# Substitutions in a minibinder against UPF0102 protein Pr1d_22390

The target is UPF0102 protein Pr1d_22390, from Planctomycetota.

Target sequence: MTSLLTWLPFSFRSAPKSLGERGEIAAARFLKRAGYRIVTTRHRKRYGEIDIIAVDYSASSDTVVFVEVKTRRLDDTTQPAEAVDSARQRRLTHAGLAFLKGHGLLEYASRFDVIEVVWPENQKLPSIRHILDAFPAVGQGQMYS

Starting binder sequence: MDSKERIKAFLAAHRALKAKGYSLEVFQYPDDTATLKVFTPKGERAFHVANKADLDEFVRYVESLQ

All structures and binding outcomes described here come from computation, and none has been measured.

## E to W at position 25

Changing E to W at position 25 of the starting binder is predicted to destabilize the complex. E25, on the binder's first strand, lies against target R129 and I131 and forms a salt bridge with R129. The tryptophan variant cannot be placed reliably on the target, so its contacts are unknown, but losing the charge pair is a plausible cost. The starting design remains the running best.

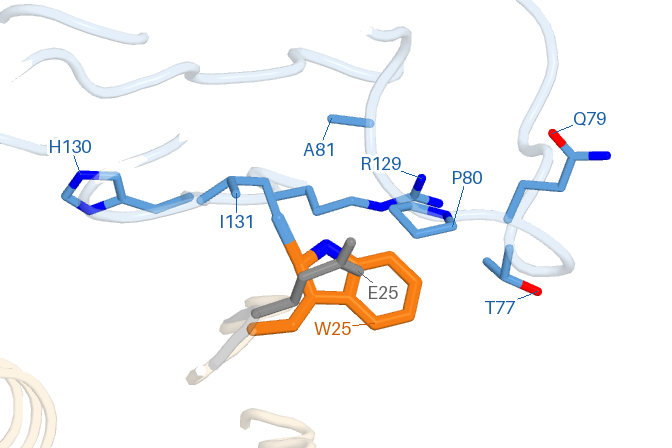
E to W at position 25, with the old side chain in gray, the new one in orange and target residues, including R129, H130 and I131, in blue. Throughout, dashed lines are the polar contacts of just the one model drawn; the text goes by what most predictions agree on, which may be fewer bonds.

## K to Y at position 4

Replacing K with Y at position 4 leaves the predicted stability about the same. K4, early in the binder's first helix, rests against target R33, whereas the tyrosine meets target G35. Among other shifts, binder D32 gains a salt bridge with target R33 and binder I7 loses touch with target F30. These changes may offset one another, and the substitution is not kept.

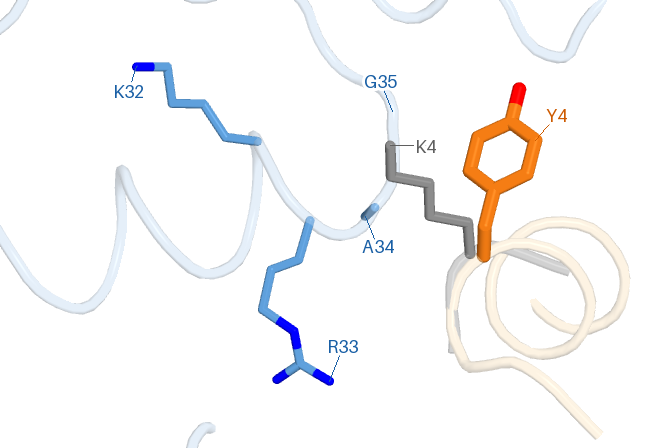
K to Y at position 4, beside target K32, R33, A34 and G35.

## L to R at position 11

The substitution of L to R at position 11 is predicted to stabilize the complex greatly. L11, on the first helix, makes a nonpolar contact with target Y36. Arginine instead forms a salt bridge with target D56 and hydrogen bonds to the backbone of target G35 and Y57. Elsewhere, binder D32 pairs with target R33, while binder K4, I7 and R15 give up some packing.

The likely explanation is that this site offers a carboxylate and backbone carbonyls, which a long, positively charged hydrogen bond donor can use and leucine cannot. This variant becomes the running best, and R11 is carried forward.

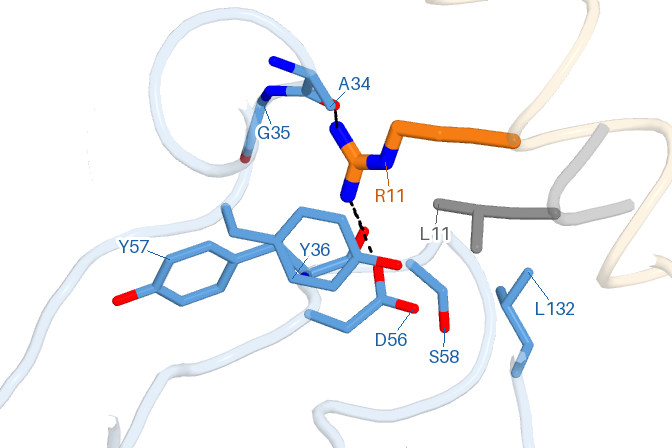
L to R at position 11, with target G35, Y36, D56 and Y57 among the residues shown.

## F to K at position 27

Changing F to K at position 27 is predicted to destabilize the complex severely. In the running best, this strand residue lays its ring against target D75, V118, S127 and R129. With lysine, the model gives no dependable arrangement of the two proteins. Lysine lacks the broad, flat face of the ring and would bring a positive charge near target R129, and either could contribute. F27 stays.

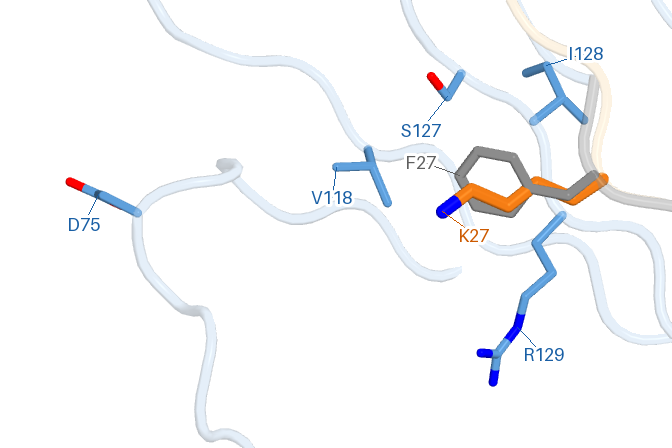
F to K at position 27, near target D75, V118, S127 and R129.

## Q to T at position 28

Going from Q to T at position 28 is predicted to stabilize the complex. Both residues touch target F30 and share a backbone hydrogen bond with target I128, so the contacts do not explain the gain. One possibility is that threonine, a beta-branched residue common in strands, helps hold the binder's strand in shape for pairing. The running best now carries R11 and T28.

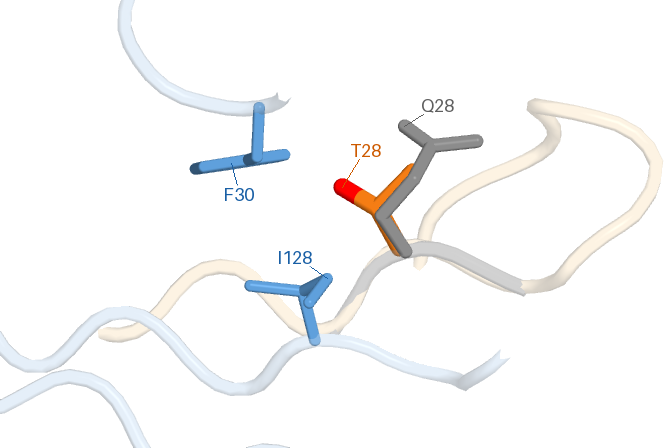
Q to T at position 28, next to target F30 and I128.

## T to F at position 28

A change from T to F at position 28 is predicted to destabilize the complex greatly. Phenylalanine keeps the contact with target F30 and the backbone hydrogen bond to target I128, but further along the strand, binder L24 loses its packing against target L132. A bulky, rigid ring may be hard to fit here without shifting the strand. T28 is retained.

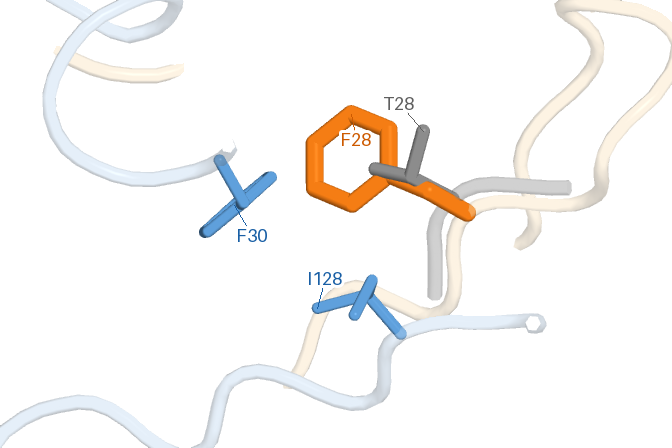
T to F at position 28, with target F30 and I128.

## V to Q at position 26

With V changed to Q at position 26, predicted stability is essentially unchanged. This strand position keeps its backbone hydrogen bond with target H130, which needs no particular side chain and may explain the tolerance. Binder F10 gains contact with target L132 as binder L24 loses it, and binder R11 and K18 shed some contact with target G35 and D133, respectively. The running best keeps V26.

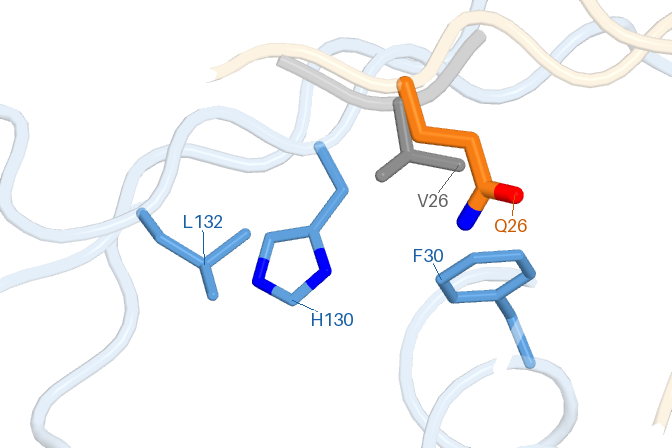
V to Q at position 26, among target F30, H130 and L132.

## H to Q at position 14

Swapping H to Q at position 14 is predicted to destabilize the complex sharply. H14, on the first helix, sits against target R111 and L132 and hydrogen bonds to target D133. The variant's placement is too uncertain to read contacts from. Glutamine can also form hydrogen bonds, so the result suggests that the shape of the imidazole ring matters along with its polarity. H14 stays.

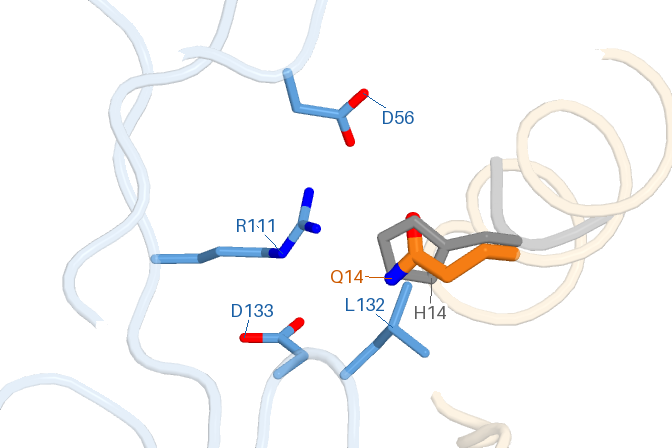
H to Q at position 14, near target D56, R111, L132 and D133.

## L to V at position 24

Changing L to V at position 24 is predicted to destabilize the complex by a wide margin. L24, on the first strand, meets target L132 through both side-chain packing and a backbone hydrogen bond. Valine only grazes target H130 and L132. It is hydrophobic and suits a strand, but it is a carbon smaller and probably lacks the reach for this contact. The substitution is dropped.

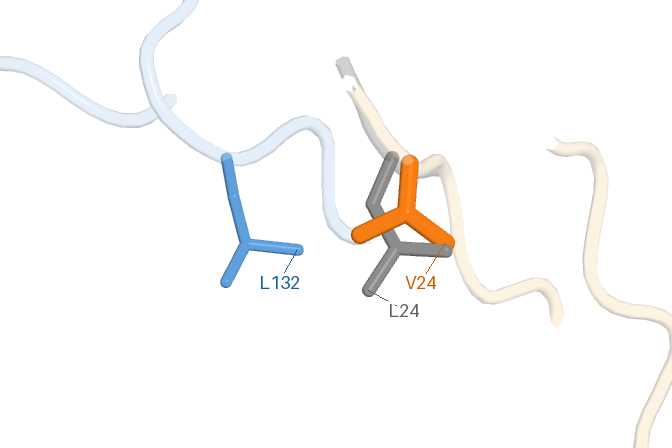
L to V at position 24, beside target L132.

## K to Q at position 18

The variant with K changed to Q at position 18 is predicted to destabilize the complex strongly. K18, on the first helix, lies against target D133 and forms a salt bridge with it. Glutamine makes only a hydrogen bond to that residue. In this version of the binder, a neutral partner appears not to make up for the lost charge pair and packing. K18 is kept.

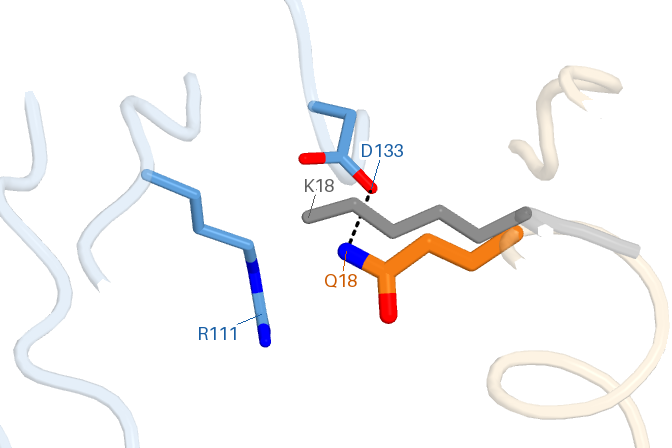
K to Q at position 18, with target R111 and D133.

## I to G at position 7

The substitution of I to G at position 7 is predicted to stabilize the complex. I7, on the first helix, presses against target A34, which glycine hardly reaches. Further along the helix, binder R11 gains contact with target Y36 while losing its hydrogen bond to the backbone of target G35, and binder R15 gains a salt bridge with target D56.

Glycine usually costs a helix some stability, but removing the side chain may let this helix settle more favorably against the target. The running best now carries G7, R11 and T28.

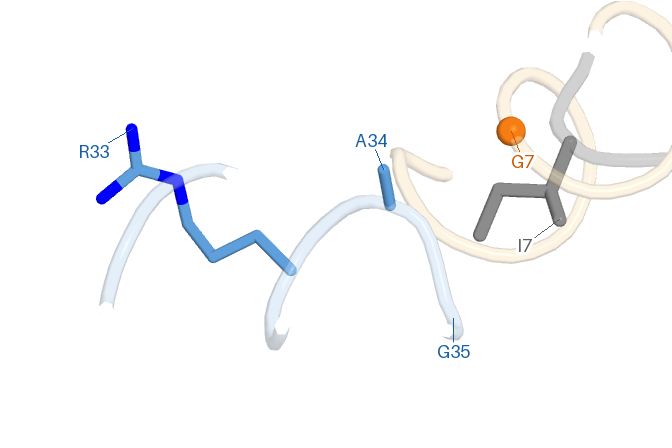
I to G at position 7, alongside target R33, A34 and G35.

## H to Y at position 14

Replacing H with Y at position 14 is predicted to destabilize the complex severely. Histidine contacts target R111 and L132 and hydrogen bonds to target D133, while the tyrosine variant finds no trustworthy binding position. Tyrosine supplies a ring, but a larger one with its polar group further out. Taken with the glutamine result, this suggests a site fitted to histidine's size and bonding geometry. H14 remains.

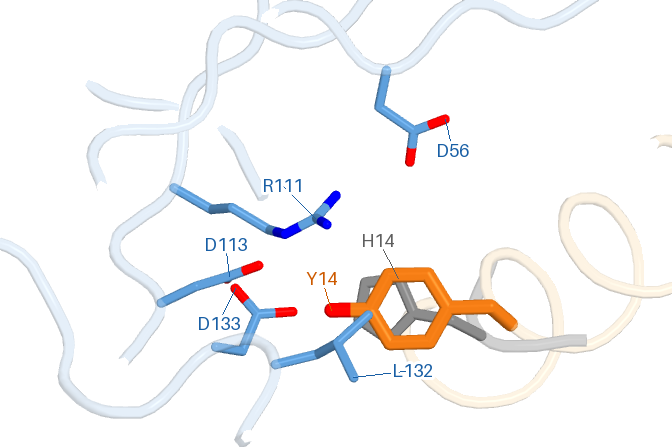
H to Y at position 14, with the variant overlaid on the earlier design's pose near target R111, L132 and D133.

## T to M at position 28

Changing T to M at position 28 is predicted to neither stabilize nor destabilize the complex appreciably. Methionine preserves the contact with target F30 and the backbone hydrogen bond with target I128. Elsewhere, binder R6 comes close to the like-charged target R33. Beta branching is evidently not required, and methionine may fit where phenylalanine does not because it can bend. The running best keeps T28.

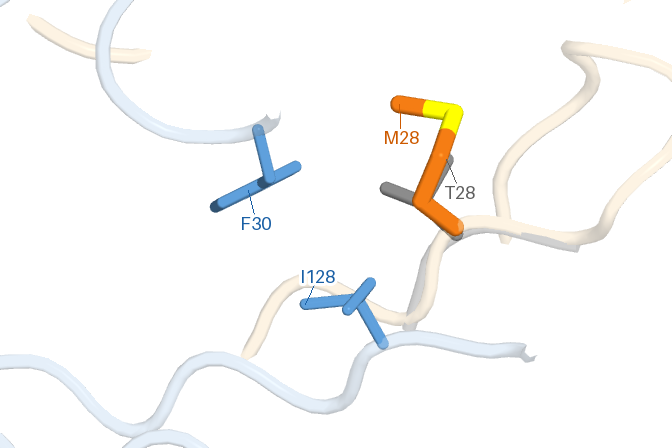
T to M at position 28, beside target F30 and I128.

## E to F at position 25

Going from E to F at position 25 is predicted to destabilize the complex greatly. Phenylalanine still touches target I131 but loses both the packing and the salt bridge with target R129. Helix contacts shift too: binder R11 hydrogen bonds to target S58 instead of Y57, and binder H14 trades packing against target R111 for D133. Both aromatic replacements remove the negative charge facing R129, a likely shared cause. E25 stays.

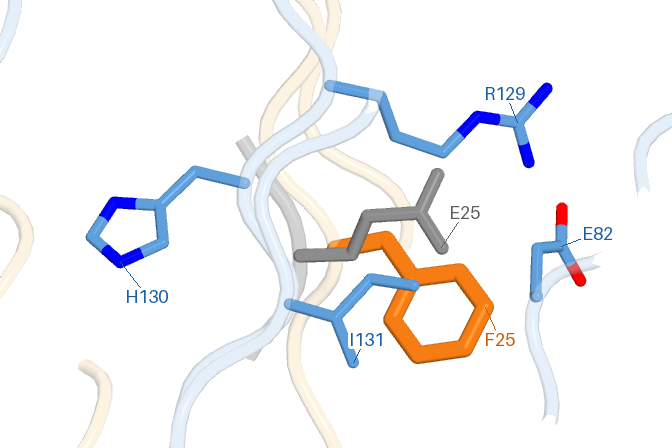
E to F at position 25, near target E82, R129, H130 and I131.

## K to Q at position 18, with G7 present

In the binder carrying G7, changing K to Q at position 18 makes little difference to predicted stability. As before, the salt bridge and packing with target D133 give way to a hydrogen bond, so the local contacts do not explain why the earlier penalty disappears. The backgrounds differ only at position 7, and perhaps the helix with G7 depends less on this charge pair. The running best retains K18.

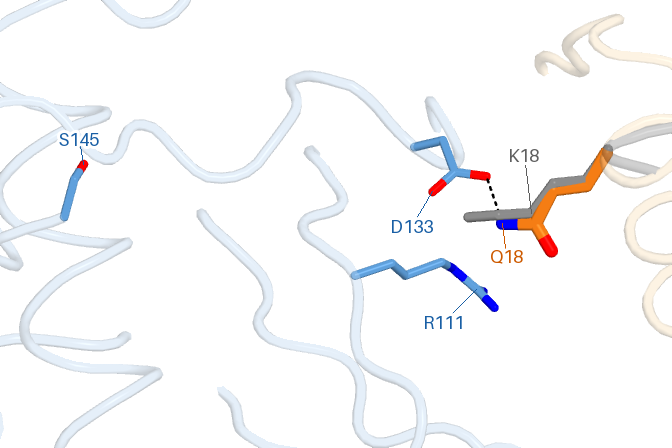
K to Q at position 18, with target R111, D133 and S145.

## R to L at position 11

Reverting R to L at position 11 is predicted to destabilize the complex sharply. In the running best, arginine hydrogen bonds to the backbone of target A34 and Y57, lies along target G35, Y36 and D56, and forms a salt bridge with D56. Leucine touches target Y36, D56 and S58 but makes none of those polar bonds, and binder R15 also loses its salt bridge with D56. Nonpolar contact alone again seems a poor match for this site, and R11 stays.

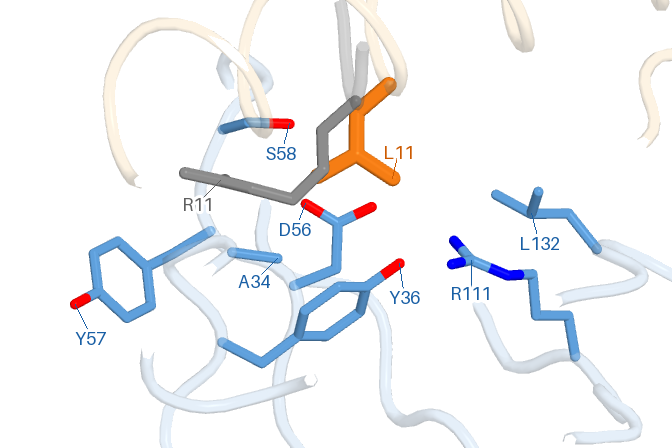
R to L at position 11, among target A34, Y36, D56, Y57 and S58.

## F to K at position 27, with G7 and T28 present

In this background, changing F to K at position 27 is predicted to destabilize the complex strongly. The phenylalanine here rests against target S127 and R129, and the model cannot settle on how the lysine variant would sit. The same result in two backgrounds supports a need for the ring, an intolerance of positive charge near target R129, or both. F27 is kept.

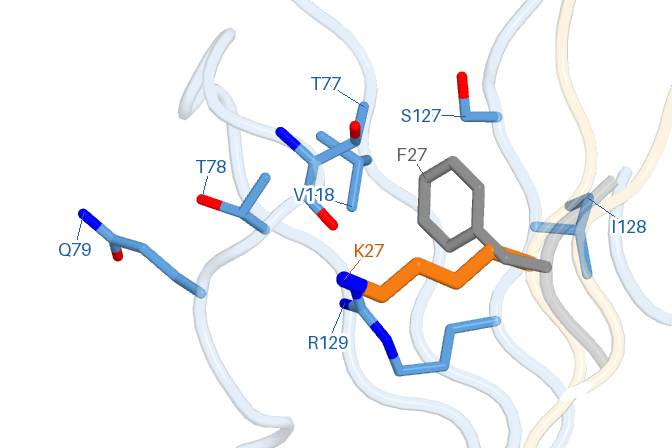
F to K at position 27, with the variant superimposed on the earlier design's pose near target V118, S127 and R129.

## V to Y at position 26

The substitution of V to Y at position 26 is predicted to destabilize the complex. Tyrosine keeps valine's backbone hydrogen bond with target H130, adds a further hydrogen bond to it, and contacts target F30, H130 and L132. Binder F27 and P30 also gain contacts. However, binder L24 loses both its backbone hydrogen bond and its packing with target L132. The large ring may pry that end of the strand away, outweighing what it adds. V26 remains.

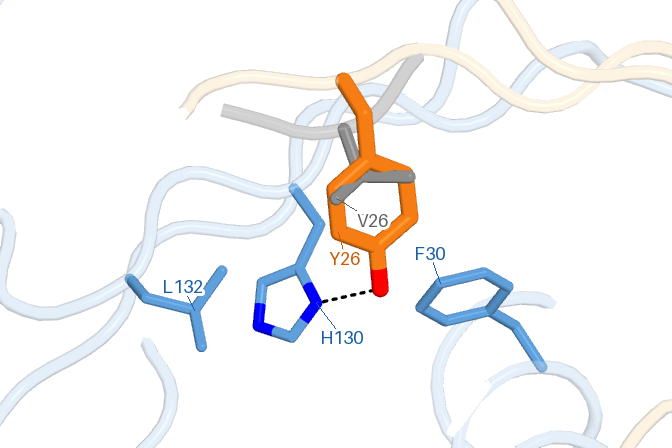
V to Y at position 26, with target F30, H130 and L132.

## L to I at position 24

Changing L to I at position 24 leaves the complex about as stable as before in the prediction. Isoleucine stays against target L132, although the backbone hydrogen bond to it is lost, as is the bond from binder R11 to the backbone of target Y57. Comparison with valine suggests that side-chain size matters more here than the backbone bond, though valine is assessed only without G7. The running best keeps L24.

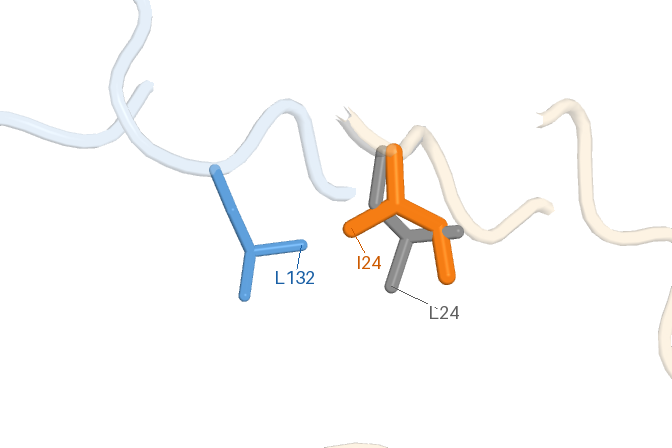
L to I at position 24, next to target L132.

## I to G at position 7, L to R at position 11 and Q to T at position 28

The best design overall combines these three substitutions. Together they are predicted to stabilize the complex greatly relative to the start, and the interface is modelled with confidence.

Final binder sequence: MDSKERGKAFRAAHRALKAKGYSLEVFTYPDDTATLKVFTPKGERAFHVANKADLDEFVRYVESLQ

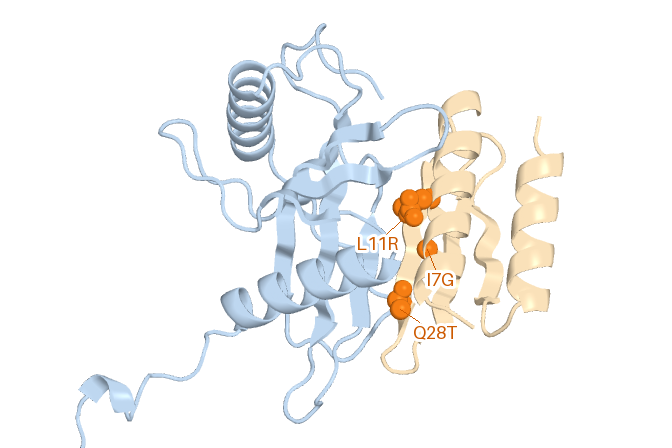
The whole final complex, with the target in pale blue, the binder in pale orange and side chains that differ from the start as orange spheres.

The predictions favor a binder that pairs a strand with the target's strand around I128 to H130 and lays a helix across the neighboring polar surface. On the helix, they favor arginine at position 11, reaching target D56 and nearby backbone groups, and histidine at 14, against target R111, L132 and D133. Glycine is preferred to isoleucine at 7. Binder R15 and K18 supply further positive charge toward target D56 and D133, although the value of K18 depends on the background.

On the strand, the predictions favor leucine or isoleucine at position 24 against target L132, glutamate at 25 facing target R129, and phenylalanine at 27 over target S127 and R129. Positions 26 and 28 pair through the backbone and do best with compact or flexible side chains: valine or glutamine at 26, and threonine or methionine at 28, where glutamine fares less well than threonine.

The predictions disfavor leucine at 11, glutamine or tyrosine at 14, valine at 24, lysine at 27, and aromatic rings at 25, 26 or 28. Added contacts are not expected to help when they come at the expense of the strand's fit against target L132.